The target is an AhpC/TSA family antioxidant protein from Acidipropionibacterium.

Target sequence: MRRRGLNARLAGAVAICWLAGGCTTSSPGAAESAGAGAADASAARASAGLASCTTGASDRSSATGATSGTRSGRAVAGSPLPALTLACIGGAPQMPVRAALAGKPHVINLWASWCRPCRAEAPMMATVSRELDGKVGFLGIDYGEQSTDDGIGFAAAAGWGYPQLQDPDAATKSAWGITGLPVTLLVGADGTVVRRLDGAWTSPDQLRRAVRESLEVS

Starting minibinder sequence: QDPNYVGVEPEDRIRGMQEQFRERLAAGELSPARKRRWKDRLEAFRRKHGLKPSNPAFARFRREIERAL

Predicted structure:
Amino acid sequence: MRRRGLNARLAGAVAICWLAGGCTTSSPGAAESAGAGAADASAARASAGLASCTTGASDRSSATGATSGTRSGRAVAGSPLPALTLACIGGAPQMPVRAALAGKPHVINLWASWCRPCRAEAPMMATVSRELDGKVGFLGIDYGEQSTDDGIGFAAAAGWGYPQLQDPDAATKSAWGITGLPVTLLVGADGTVVRRLDGAWTSPDQLRRAVRESLEVS
Amino acid sequence: QDPNYVGVEPEDRIRGMQEQFRERLAAGELSPARKRRWKDRLEAFRRKHGLKPSNPAFARFRREIERAL
């Protein structure tokens, strides 16, 4: 009896489809591979209790990581957040970071599980994000892990109820001028960086005050 | 800079991973299989970033894992 399940293996199926000379079987394999990867990433987030990345996200998951206008950038107060495409934590879907903001004012926090000051500030990010739910969005970016499981595990333990993206290849270094962690960006609804803090927040009150002063929403 | 802000260069990341390893080791959370996984992941990181085996940060952390095995 025919067992075609083995032919659908991502690596093997792609190579076989191209060389088999049967055009009728090769095209669907690539689309299934992308869809399977996205489902696996979504299941990993859901199993860990992490938020969905797709609230208000665009359909640009297939877009390349090309920056708009070809400029190397720095995320600095008074300037637009430079364009960048990152994957949701777990590896998929890919999305433009600005699409993840959904036109709302945001706190963007870059972190990594290996970063001690990131771990030290994590509870206040969790607390303040819950207090401001519905008023200001929060978005985390995991700068880079040795294993995606380490980043997912840390985010789950931190109790962050907001979406997490990942940057395993350090694209934020060249696109946003990230040279250390943690970094917090306060971004207006129009996508302009209003404030940047390099280093950990020292108290929840400092974070609340900065958000109120920079991102107050009427 | 140091207590509130860490660098992102490969050697900074290795030092951060070593600190993480020490914390988990002290907490009794690392089976021999998990320690071997840390060692394999550190080697993969070294290769990805083009670090020589003699790199001081890499060599120090590799030795610490091996002593804990």

All structures and binding effects described here come from computation, not measurement.

Round 1 tries G7H/R41H in the binder, and predicted binding is essentially unchanged. Position 7 only grazes the target with either residue. H41 gives up a salt bridge to target D150 and rests against target Q146, suggesting that this bridge is dispensable. The starting design remains the current lead.

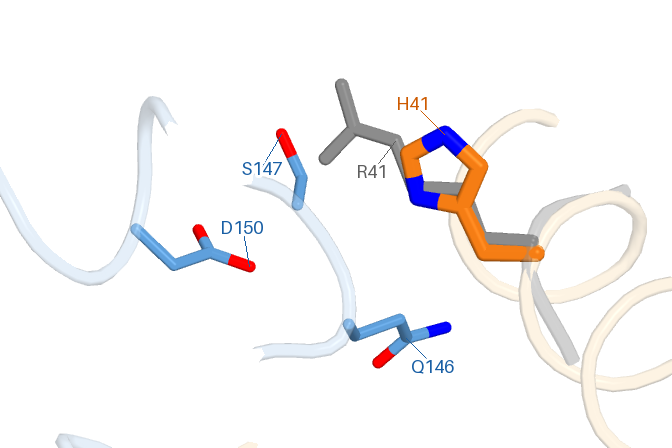
R41H is shown near target Q146, S147 and D150, with the old side chain gray, the new one orange and target residues blue. In every panel, a dashed line is a polar contact in that particular model; the description keeps to bonds found in a majority of the models.

Round 2, G16E/K48Y, scores far below the current lead. E16, in the binder's first helix, pairs with target R116, while binder E19 loses its own bridge to that arginine, perhaps through competition. In the second helix, neutral Y48 cannot replace the lysine's salt bridge to target D169. The new charge pair seems not to repay the lost ones.

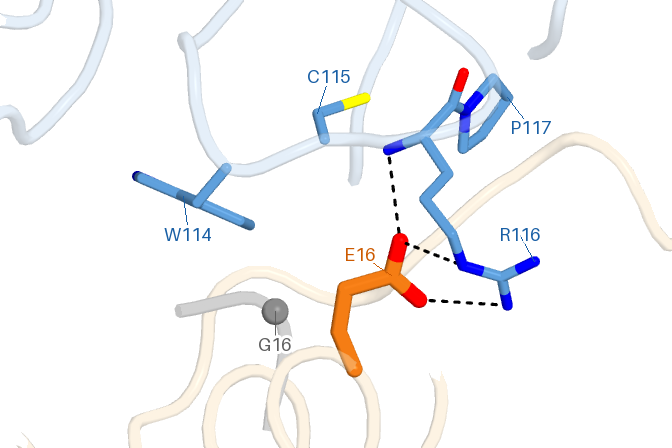
G16E is shown with target W114, C115, R116 and P117.

In round 3, E23D/R41K is predicted to be harmless but brings no gain, so neither swap is kept. The shorter D23 holds target R119 but releases R116, and K41 still pairs with target D150. Preserving both charges may explain the tolerance.

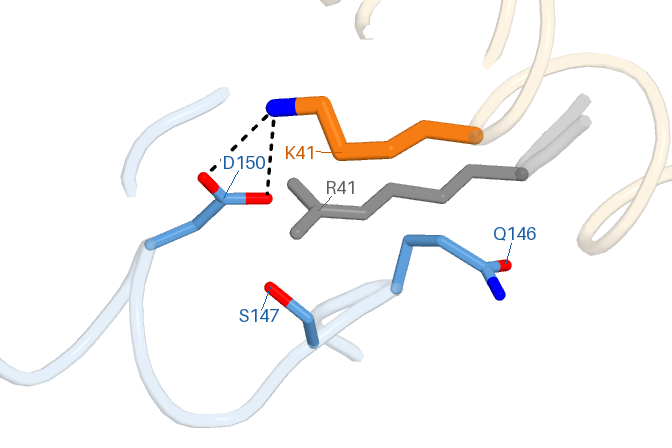
R41K appears beside target Q146, S147 and D150.

Round 4 introduces P3F/E9L into the binder's N-terminal loop, and the predicted effect is negative. F3, like the proline, hardly reaches target P117, while L9 forfeits the salt bridge to target K173. The pair probably sacrifices a charge interaction while burying little new hydrophobic surface.

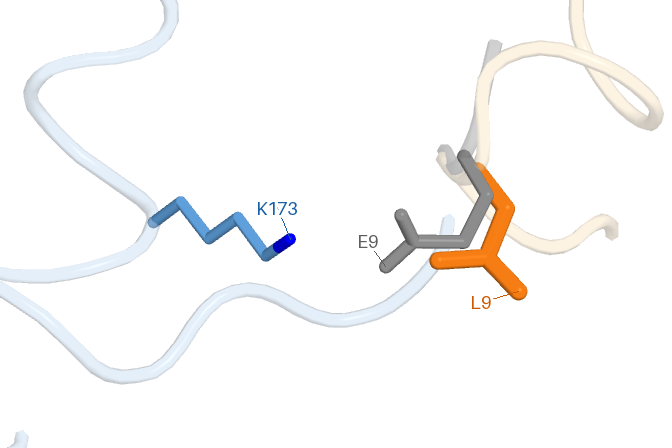
E9L is drawn with target K173.

With R13Q/Q20Y in round 5, predicted binding is improved. Y20 trades glutamine's hydrogen bonds to target S113 for broader contact with target S113, W114 and R119, and Q13 stays against W114. Binder K48 also gains a hydrogen bond to the backbone of target P168. An aromatic ring plausibly suits the flat tryptophan and arginine groups, although either swap could supply the benefit. Both enter the current lead.

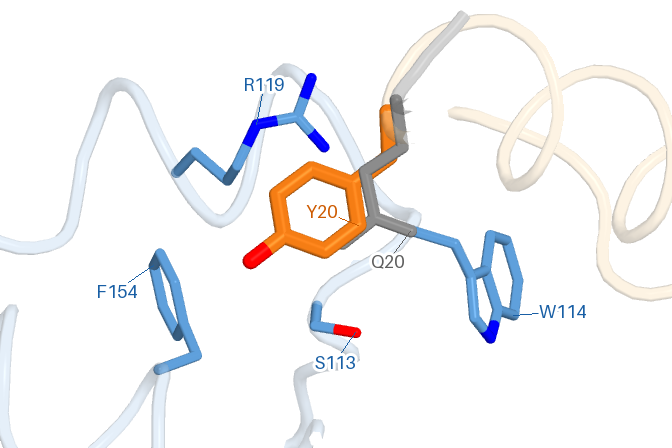
Q20Y is shown among target S113, W114, R119 and F154.

Round 6 tests V8A/F45I, which scores about level with the current lead and is not retained. A8 touches less of the target but keeps its backbone hydrogen bond to target T179, and I45 largely withdraws from target Q146. At binder position 8, backbone pairing may matter more than side-chain bulk.

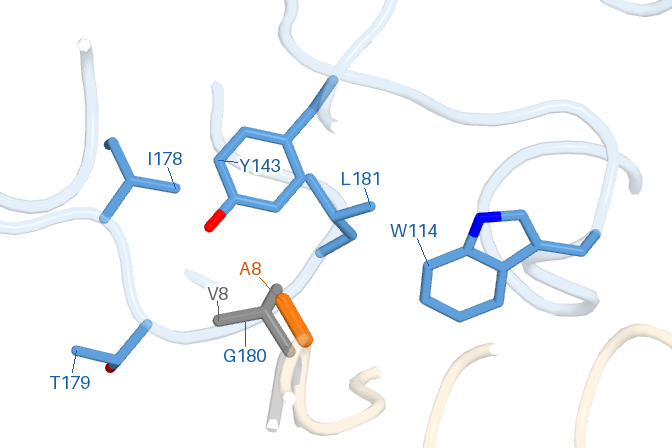
V8A appears with target residues including Y143, T179, G180 and L181.

Round 7 brings G16A/M17E, which the calculation favors. A16 sets a methyl group against target W114, which glycine scarcely reached, and alanine generally stabilizes helices better. E17 lies against the same tryptophan, as methionine did. Binder Q13 gains a hydrogen bond to the backbone of target G144, and binder R34 replaces R41 as the partner of target D150. A snugger fit around W114 is a reasonable inference, though the swaps cannot be credited separately. Both are carried forward.

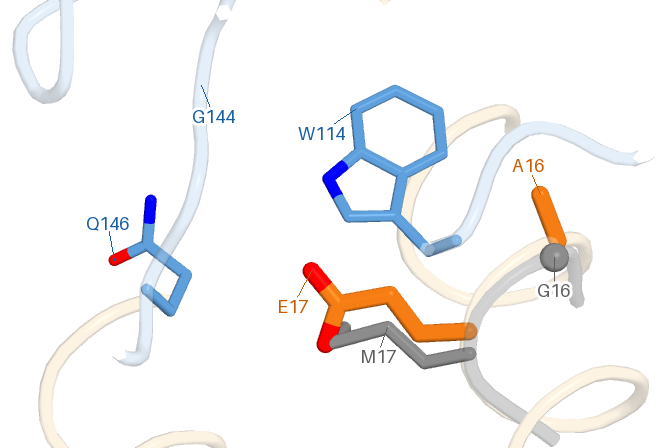
M17E and G16A are drawn with target W114, G144 and Q146.

In round 8, Q13K/R41M reduces predicted binding. K13 keeps glutamine's contacts with target W114 and G144, while M41 stays on target Q146 but leaves S147. These small contact changes do not clearly explain the decline.

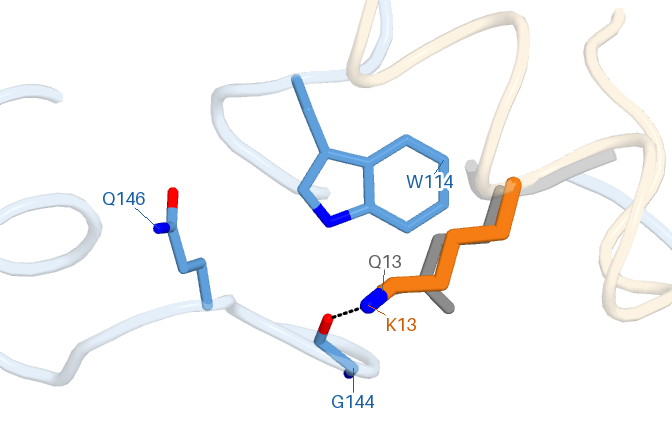
Q13K is shown beside target W114, G144 and Q146.

Round 9, P10V/A16M, is disfavored by the calculation. V10 has no lasting target contact, and M16 meets target W114 just as alanine does. Methionine may be too bulky there, or proline may help start the first helix, but the contacts leave the cause open.

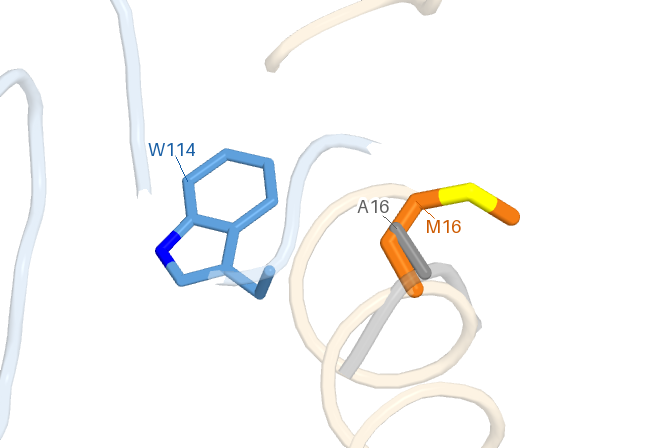
A16M appears next to target W114.

Round 10 combines Q13K/F45M, and the predicted effect is strongly negative. Both positions keep their partners, and K13 even adds target Q146, so the contacts offer little explanation. Q13K has now appeared in two disfavored pairs, hinting that lysine fits poorly here.

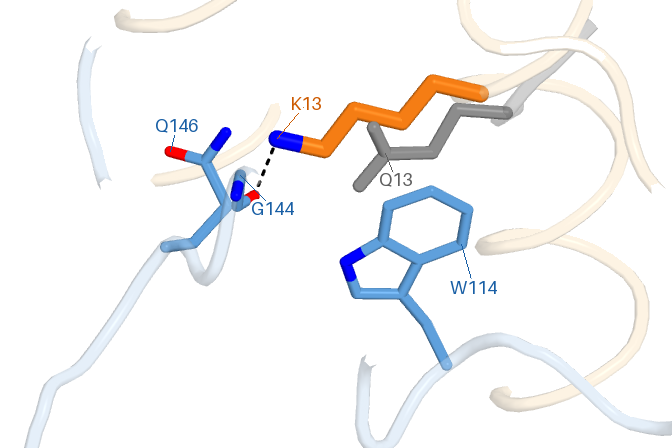
Q13K is drawn with target W114, G144 and Q146.

For E17A/K48R in round 11, predicted binding is sharply reduced. A17 no longer reaches target W114. R48, though still positive, loses both the salt bridge to target D169 and the hydrogen bond to the backbone of target P168. That site may need lysine's shape as well as its charge, although either swap could drive the drop.

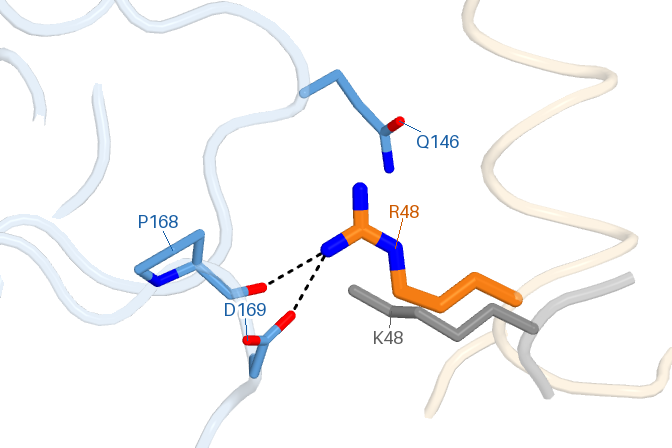
K48R is shown with target Q146, P168 and D169.

Round 12 makes the swaps V6W/R41K and scores far below the current lead. W6 keeps its backbone pairing with target L181 and spreads across target C115, R116 and P117, while K41 adds a bridge to target D150. Since R41K was tolerated in round 3, in a different background, suspicion falls on tryptophan, whose bulk may strain the loop despite the added contacts.

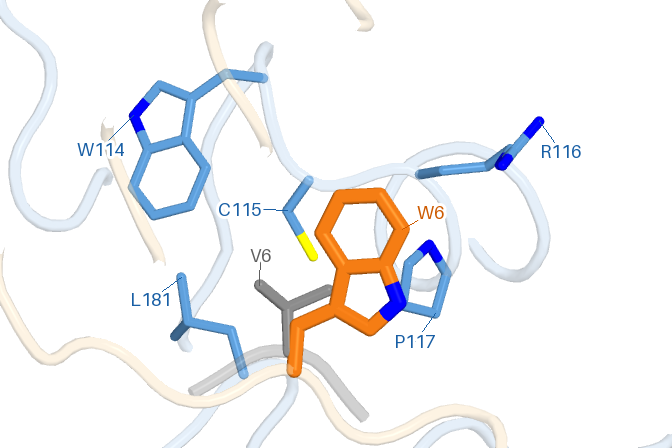
V6W appears among target W114, C115, R116, P117 and L181.

The round 13 pair, E23Y/F45R, is predicted to be harmful. Y23 abandons the salt bridges to target R116 and R119 and finds no stable replacement, whereas R45 stays against target Q146. Removing an acid from this positive patch is the likelier cause.

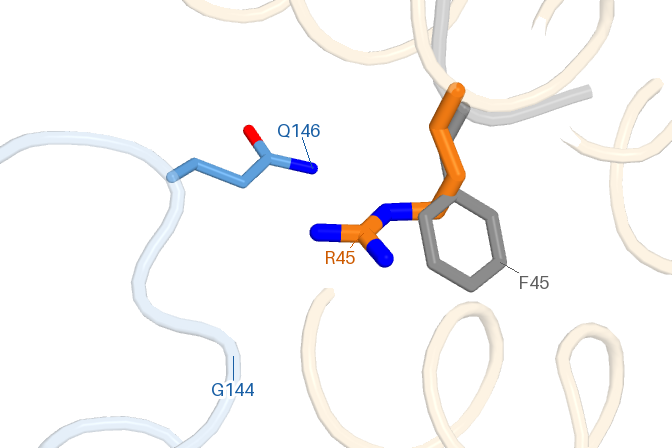
F45R is drawn beside target G144 and Q146.

In round 14, the calculation strongly disfavors Q13L/E17S. L13 still meets target W114, but its hydrocarbon side chain cannot hydrogen-bond to the backbone of target G144. The short S17 also falls almost out of reach of W114. Both losses probably loosen the first helix's hold.

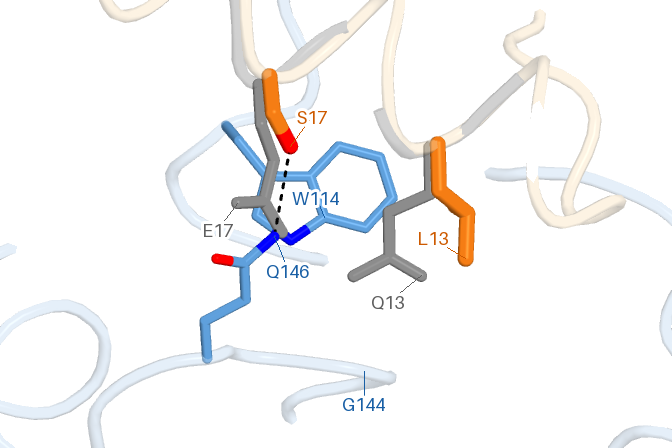
Q13L and E17S are shown with target W114, G144 and Q146.

Round 15 tries Q13Y/K48M, and predicted binding is greatly reduced. Y13 lies against target W114 and Q146 without the hydrogen bond to G144. M48 resembles lysine in shape but lacks its charged tip, and loses target P168 and D169. Nonpolar contact appears a poor substitute for these polar links.

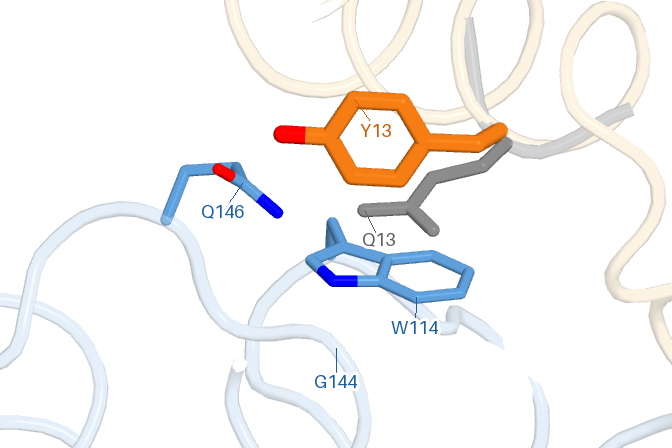
Q13Y appears with target W114, G144 and Q146.

Round 16, Y20R/K48G, is predicted to be very harmful. R20 leaves the target's S113, W114 and R119 patch to pair with target D150, possibly repelled by R119. G48 has no side chain to reach target P168 or D169. The new bridge apparently cannot offset both vacated sites.

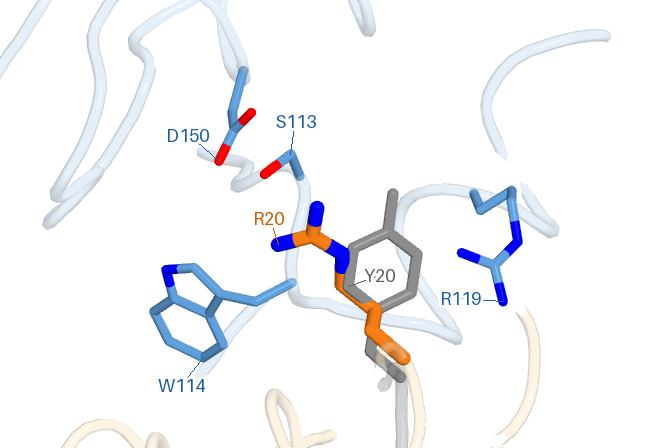
Y20R is drawn with target S113, W114, R119 and D150.

The best design overall is the lead from round 7, which carries R13Q/G16A/M17E/Q20Y and scores far above the start in predicted binding.

Final sequence: QDPNYVGVEPEDQIRAEQEYFRERLAAGELSPARKRRWKDRLEAFRRKHGLKPSNPAFARFRREIERAL

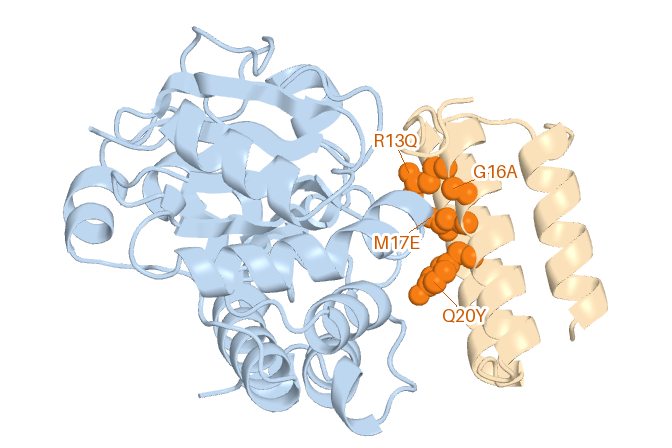
The final complex shows the target in pale blue and the binder in pale orange, with side chains that differ from the start as orange spheres.

The final interface is modelled with confidence, although every swap was tested in a pair, so lessons about single positions are inferences. The predictions favor a binder loop whose N4, V6 and V8 pair backbone to backbone with target A200, L181 and T179, with binder Y5 lying over target G180 and L181. Around target W114, they favor a helix offering a neutral hydrogen-bonding glutamine at 13, a small alanine at 16, the reach of glutamate at 17 and an aromatic tyrosine at 20.

They also favor complementary charges: an acid at binder position 9 for target K173, an acid at 23 for target R116 and R119, and lysine at 48 for target P168 and D169. Binder positions 7, 8, 41 and 45 appear to tolerate some variation. The changes to avoid, by these predictions, are bulky residues at 6 or 16, lysine or hydrophobic residues at 13, short side chains at 17, loss of the acids at 9 and 23, and replacement of K48, which accompanies a large predicted loss every time it is tried.